# Designing a minibinder for ribosomal protein bL17

The target is large ribosomal subunit protein bL17 from unclassified Elusimicrobiota, possibly just one domain of it.

Target sequence: MGRRQLGVTSSHRRALLRNMATSLFKHERIETTIAKAKELRPYAEKLITHAKKGERFMVRRQIHDKMVFEKLFDVLAPRYAQRPGGYTRILRLAPRLGDNATRGMIMLVS

Starting binder sequence: DDDDDEVYLIAFIPADKPGALRRALYLARNNGGVVERETDANGQPWYVVYRRLTEEELAEEEQ

All structures and binding outcomes here are computational predictions, and none has been measured.

## Round 1: Y8A + R37I + V48F + E57L

Binder Tyr8 rests against target Arg92 and Ala94, and binder Glu57 makes a backbone hydrogen bond with Arg92. Binder Arg37 and Val48 only graze the target. How do these four swaps compare with the parent sequence, the best design so far?

Result: Predicted affinity decreases. The variant has no reliable modelled pose, so no single swap can be blamed.

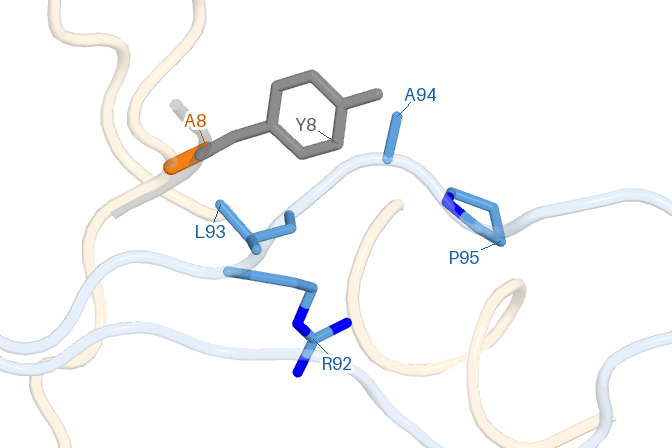
Y8A overlaid on the parent pose near target Arg92 and Ala94, with the old side chain gray, the new one orange and target residues blue. In every panel, a dashed line is a polar contact in that particular model; only those that persist from model to model count as bonds in the text.

## Round 2: V7G

Binder Val7, in the first strand, lies against target Arg89 and Leu91 while its backbone hydrogen-bonds to Ile90 and Arg92. What happens without its side chain?

Result: Predicted affinity increases greatly, and V7G is carried forward. Gly7 keeps both backbone bonds. Salt bridges also rearrange, with binder Glu6 switching from target Lys38 to Arg41 and binder Glu38 replacing Glu36 at target Arg89. The branched valine may have crowded the paired strands, which glycine lets settle together.

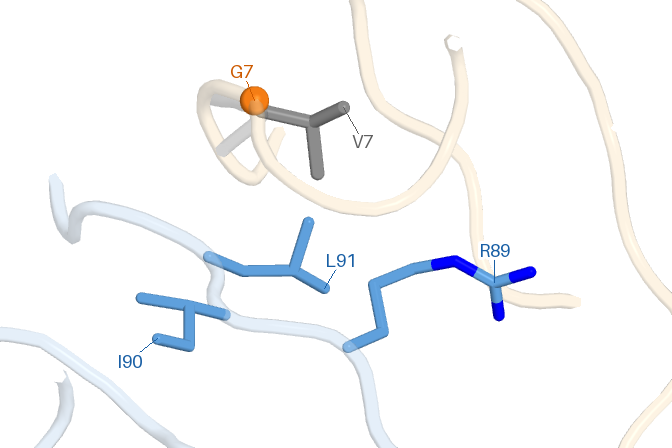
V7G beside target Arg89, Ile90 and Leu91.

## Round 3: L9R + E38D + E61K

Binder Leu9 contacts target Leu91 and Leu93. Binder Glu38 pairs with target Arg89 and touches Met107, Val109 and Ser110, while binder Glu61 pairs with target Lys38 and Arg92. What do two positive charges and a shorter acid do?

Result: The variant ranks far lower, with no dependable pose. Arginine at a hydrophobic patch and lysine facing basic residues are both plausible causes.

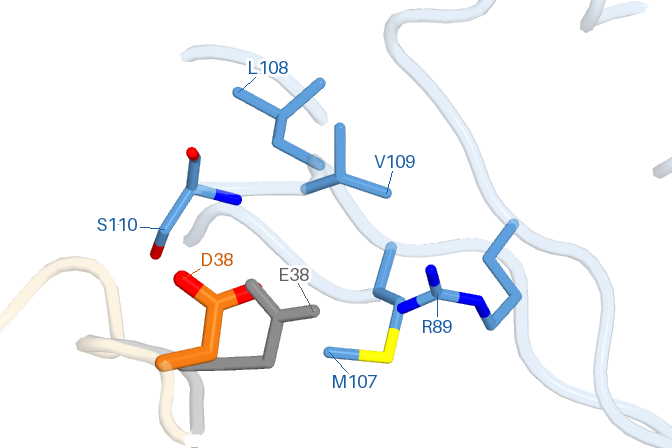
E38D superimposed on the parent pose near target Arg89, Met107 and Ser110.

## Round 4: E38D

Binder Glu38, in the second strand, spans target Arg89, Met107, Val109 and Ser110. How does shortening it by one carbon fare alone?

Result: The swap is predicted to weaken binding. Asp38 retains only a hydrogen bond to target Ser110, and binder Glu36 takes over the Arg89 salt bridge. Aspartate probably lacks the reach to cover this surface.

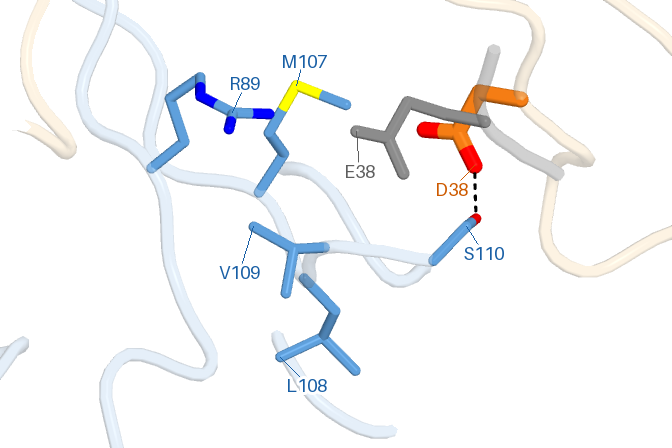
E38D with target Arg89, Met107, Val109 and Ser110.

## Round 5: D4N + R37H + L53E

Binder Asp4 makes a backbone hydrogen bond with target Arg89, binder Arg37 brushes target Ser110, and binder Leu53 leans on target Arg92. How does this trio fare?

Result: It underperforms the parent sequence in silico. Glu53 forms a salt bridge with target Arg92, but Asn4 loses the hydrogen bond and His37 has no lasting contact. The new charge pair may not repay the lost bond and leucine packing.

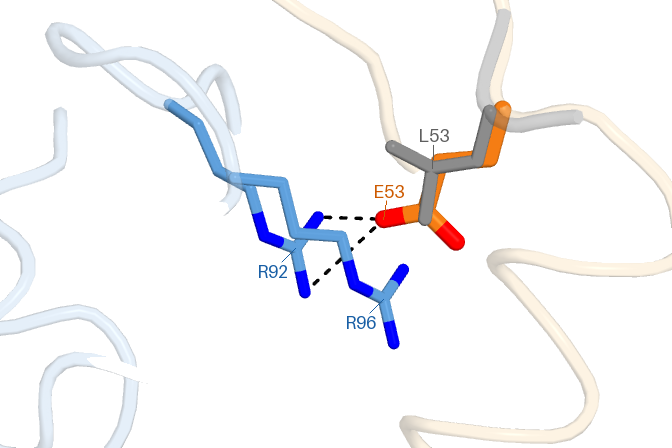
L53E near target Arg92 and Arg96.

## Round 6: E61D

Binder Glu61, on the second helix, forms salt bridges with target Lys38 and Arg92. Does the length of this acid matter?

Result: Predicted affinity is essentially unchanged, and the parent sequence stays. Asp61 keeps both bridges and nestles against target Lys38, probably because these long, flexible partners can meet either acid.

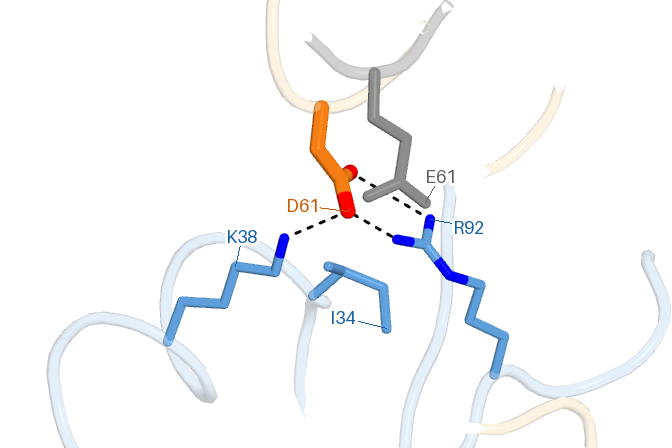
E61D with target Ile34, Lys38 and Arg92.

## Round 7: Y50E

Binder Tyr50, in the third strand, hydrogen-bonds to target Arg89 and lies against it and Leu91. What does trading the ring for an acid do?

Result: The swap is predicted to impair binding severely. Glu50 forms a salt bridge with target Arg89 and still touches Leu91, while binder Glu6 shifts from target Arg41 back to Lys38. The broad aromatic face probably supplies packing that a charge pair cannot replace.

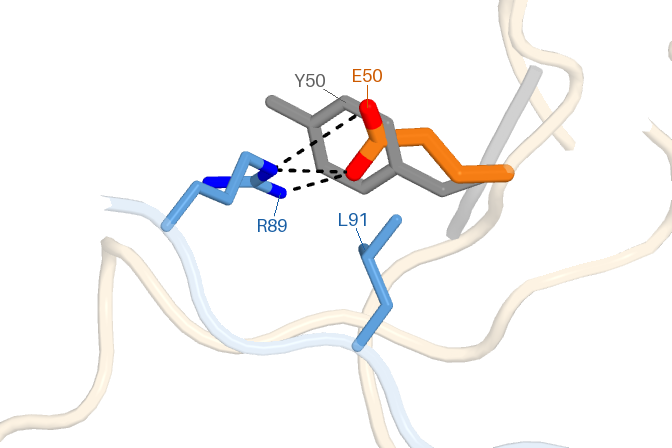
Y50E beside target Arg89 and Leu91.

## Round 8: L9W + R37G + A41F + L53F

Binder Leu9 meets target Leu91 and Leu93, binder Ala41 meets target His27 and Glu28, and binder Leu53 meets target Arg92. Binder Arg37 is peripheral. What follows from three aromatic rings and a glycine?

Result: Predicted affinity drops sharply, and no convincing pose emerges. The rings may overcrowd the interface, or glycine may loosen the second strand.

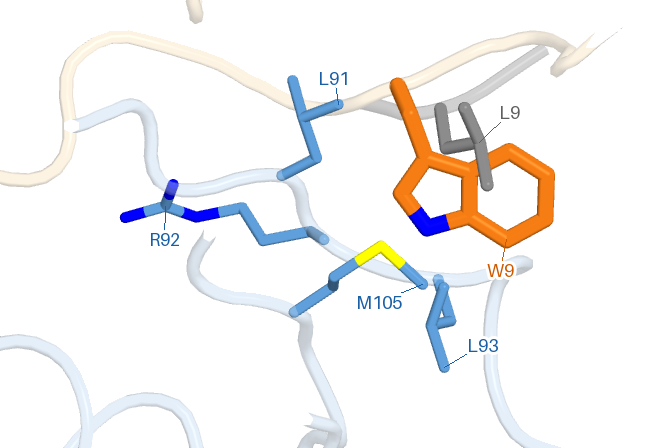
L9W placed on the parent pose near target Leu91, Leu93 and Met105.

## Round 9: G7L + E36Y + L53A + E61Q

Binder Gly7 pairs with the backbone of target Ile90 and Arg92, and binder Glu36 skims target Arg89. Binder Leu53 touches target Arg92, and binder Glu61 bridges it and Lys38. How does replacing all four rank?

Result: It ranks much lower and cannot be placed reliably on the target. Restoring bulk at position 7 is a likely contributor, given round 2, though the swaps at 53 and 61 also remove packing and charge.

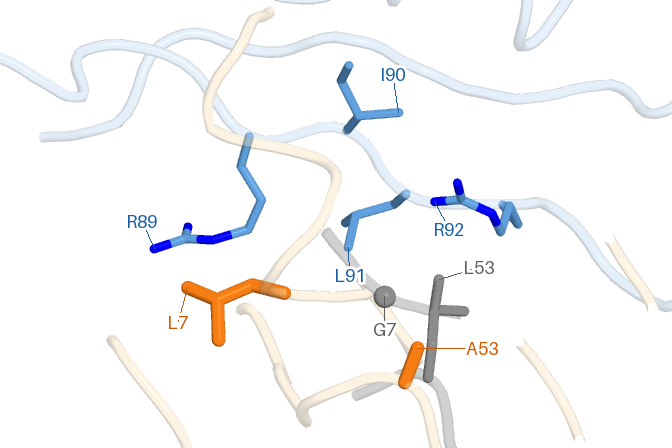
G7L and L53A overlaid on the parent pose near target Arg89, Ile90, Leu91 and Arg92.

## Round 10: E6W + R37N + A41S

Binder Glu6 forms salt bridges with target Arg41 and Arg92. Binder Arg37 grazes target Ser110, and binder Ala41 sits against target His27 and Glu28. What do a tryptophan and two small polar residues bring?

Result: The set is predicted to weaken binding greatly, and its pose is uncertain. Replacing an acid between two arginines with a large neutral ring is the likeliest cause, but it is not tested alone.

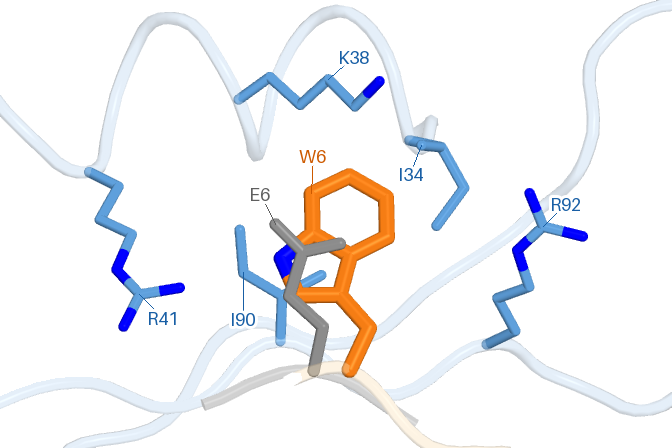
E6W among target Lys38, Arg41 and Arg92.

## Round 11: D5N + F12M + R37P + A41G

Binder Asp5 pairs with the backbone of target Ile90, and binder Phe12 covers target Arg29, Met105 and Met107. Binder Arg37 brushes target Ser110, and binder Ala41 touches target His27 and Glu28. What is the combined effect?

Result: Predicted affinity increases, and all four swaps join the parent sequence. Asn5 adds a hydrogen bond to the backbone of target Gly86, and Gly41 makes a backbone-to-backbone bond with target His27. Met12 gives up target Met107, Pro37 stays peripheral, and binder Trp46 reaches target Arg29. The new hydrogen bonds may explain the gain, though no swap is isolated.

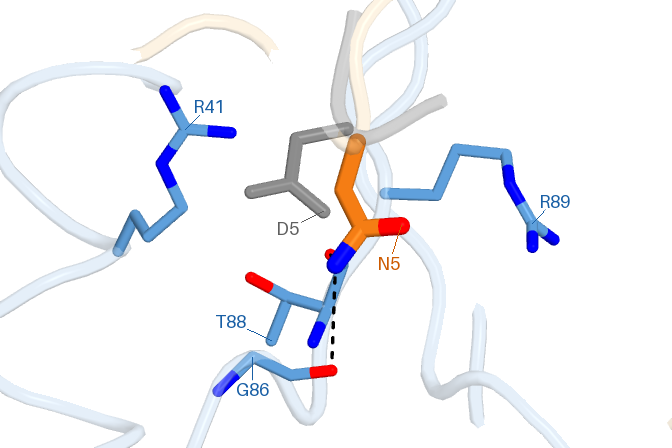
D5N near target Arg41, Gly86, Thr88 and Arg89.

## Round 12: T39K + G41E + V48W + Y50E

Binder Thr39 lightly touches target Glu28 and Ser110, and binder Gly41 bonds to target His27. Binder Val48 contacts target Met107, and binder Tyr50 holds target Arg89 and Leu91. How do three charges and a tryptophan fare?

Result: The variant underperforms by a wide margin in silico, without a credible pose. Y50E, already costly alone, may account for much of this.

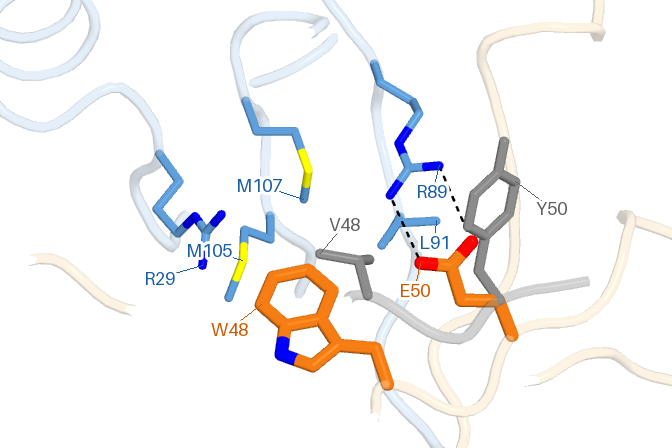
V48W and Y50E superimposed on the parent pose near target Arg89, Leu91 and Met107.

## Round 13: L9Y + D40A + E61D

Binder Leu9 fits against target Leu91, Leu93 and Met105. Binder Asp40 skims target His27, Glu28 and Arg29, and binder Glu61 pairs with target Lys38 and Arg92. Where does this combination rank?

Result: It ranks lower. Tyr9 and Asp61 keep their predecessors' contacts, Ala40 only brushes target His27, and binder Trp46 leaves target Arg29. Since E61D alone made little difference, suspicion falls on L9Y or D40A.

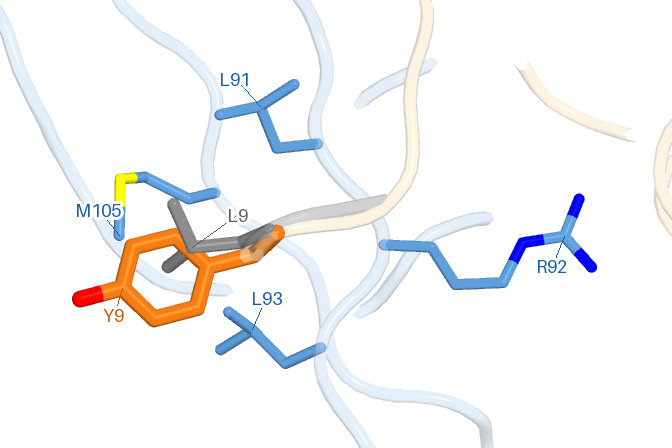
L9Y with target Leu91, Leu93 and Met105.

## Round 14: D3E

Binder Asp3, in the opening loop, has no lasting contact with the target. What does a longer acid do here?

Result: The variant ranks about level with the parent sequence, which is retained. Glu3 finds no steady partner either, likely explaining the tie.

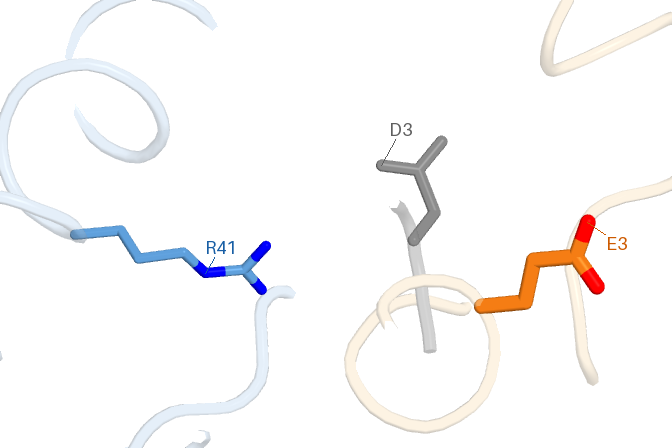
D3E with target Arg41.

## Round 15: G41L

Binder Gly41 sits in a loop, hydrogen-bonded to the backbone of target His27. What happens when it becomes leucine?

Result: Predicted affinity decreases steeply. Leu41 touches target Lys26 and His27, but the backbone bond disappears, as does binder Glu38's bond to the backbone of target Ser110. A bulky side chain probably prevents the loop's close approach.

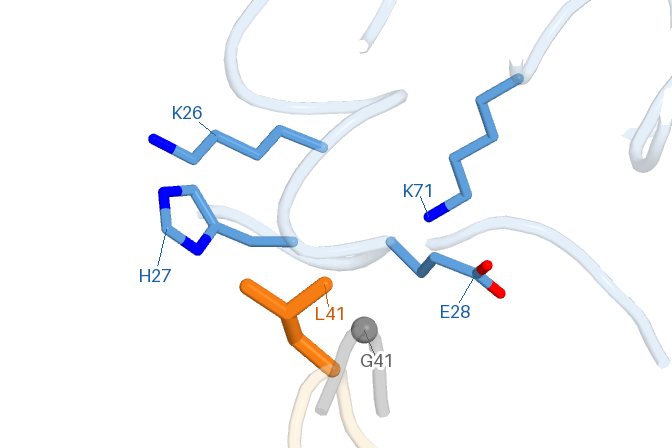
G41L near target Lys26, His27 and Glu28.

## Round 16: E38H

Binder Glu38 pairs with target Arg89, touches Met107 and hydrogen-bonds to Ser110. How does histidine compare?

Result: The swap is predicted to strengthen binding and is carried forward. His38 lies against target Glu28 and Arg29 instead. Binder Glu36 picks up target Arg89 and Met107, and binder Pro37 makes a backbone hydrogen bond with target Ser110, though binder Trp46 loses target Arg29. The ring seems to engage a new patch while its neighbours cover the old one.

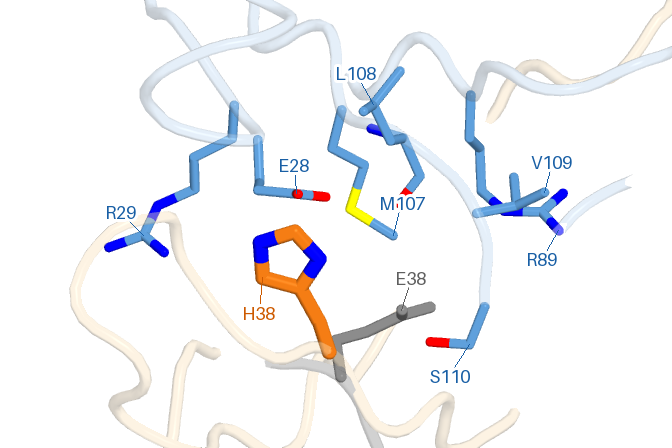
E38H with target Glu28, Arg29, Arg89, Met107 and Ser110.

## Round 17: H38Y

Binder His38 rests on target Glu28 and Arg29. What does a larger ring with a hydroxyl do?

Result: It is predicted to impair binding heavily. Tyr38 keeps both contacts, adds target Met107 and hydrogen-bonds to the Glu28 backbone. Meanwhile binder Glu36 loses target Met107, and binder Asp40 loses a salt bridge with target Arg29. Tyrosine may be too long here, but the contacts do not explain so large a drop.

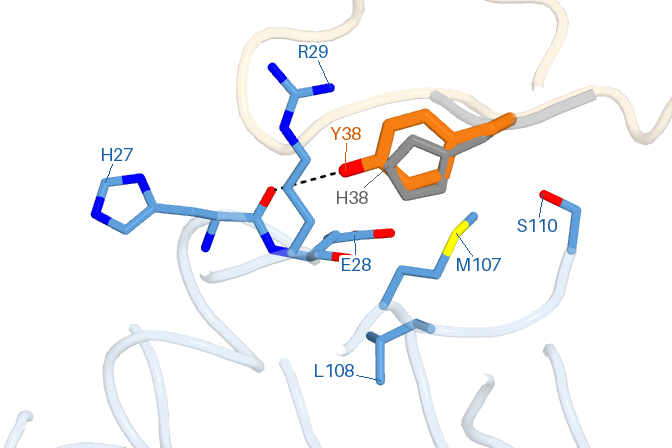
H38Y beside target Glu28, Arg29 and Met107.

## Round 18: Y8A + H38F + E61D

Binder Tyr8 contacts target Arg92 and Ala94, and binder His38 contacts target Glu28 and Arg29. Binder Glu61 has no steady partner in the current parent sequence. How do these three swaps fare?

Result: Predicted affinity holds roughly steady, so none is adopted. Ala8 only grazes the target, Phe38 adds target Met107, and Asp61 bridges target Lys38 and Arg92. Gains and losses may cancel. The binder loses the same Glu36 and Asp40 contacts as with Tyr38, which suggests that tyrosine's hydroxyl was the problem in round 17.

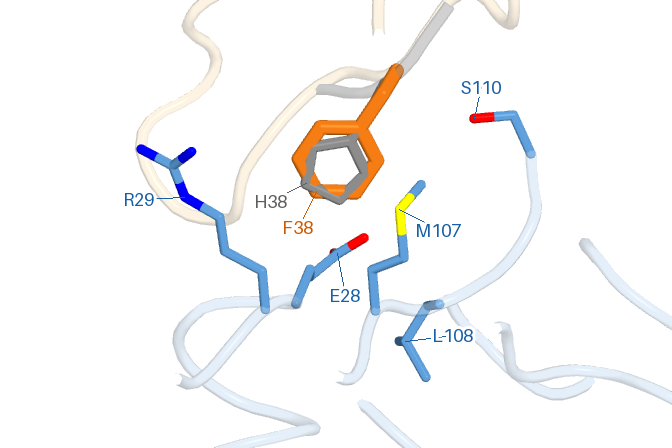
H38F with target Glu28, Arg29 and Met107.

## Round 19: E36R + H38F + E60A

Binder Glu36 pairs with target Arg89 and touches Met107. Binder His38 lies on target Glu28 and Arg29, and binder Glu60 brushes target Arg92. What comes of a charge reversal, a phenylalanine and an alanine?

Result: The variant outperforms the parent sequence in silico, and all three swaps are kept. Phe38 covers target Glu28, Arg29 and Met107, while Ala60 has no steady contact. Binder Asn5, Glu6 and Trp46 gain contacts with target Thr88, Arg92 and Arg29, respectively. Arg36 sits near the like-charged target Arg89, so better packing may outweigh some repulsion, but no single swap can be credited.

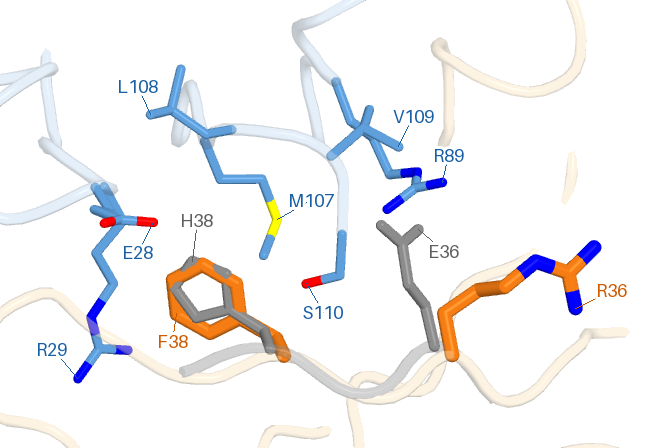
H38F and E36R near target Glu28, Arg29, Arg89 and Met107.

## The overall best design

The round 19 design ranks far higher than the start and has a confidently predicted interface. It carries D5N + V7G + F12M + E36R + R37P + E38F + A41G + E60A.

Final binder sequence: DDDDNEGYLIAMIPADKPGALRRALYLARNNGGVVRPFTDGNGQPWYVVYRRLTEEELAAEEQ

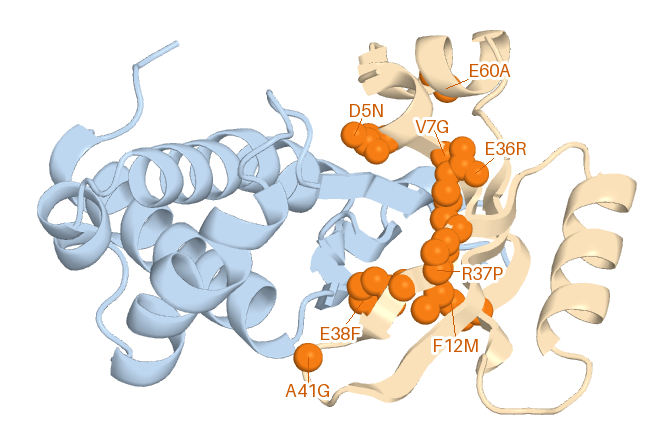
The final complex, with the target pale blue, the binder pale orange and side chains that differ from the start as orange spheres.

## What this target wants from a binder

The predictions favor a strand whose backbone, at binder positions 5, 7 and 9, pairs with target Ile90 and Arg92. Glycine at 7 gives the clearest single gain. Around it, the models favor binder Leu9 against target Leu91, Leu93 and Met105, and binder Tyr50 across target Arg89 and Leu91. Acids at binder positions 6 and 61 complement target Lys38, Arg41 and Arg92, and either acid serves at 61.

At the neighbouring patch, the predictions favor histidine or, in combination, phenylalanine at binder position 38, against target Glu28 and Arg29. Glycine at binder position 41 allows a backbone bond to target His27.

They disfavor valine at binder position 7, leucine at 41, aspartate or tyrosine at 38, and glutamate at 50. Replacing Leu9 also looks risky, though it is only tried alongside other swaps. Although this surface is rich in arginine, the predictions favor close backbone fit and good packing over simply adding salt bridges.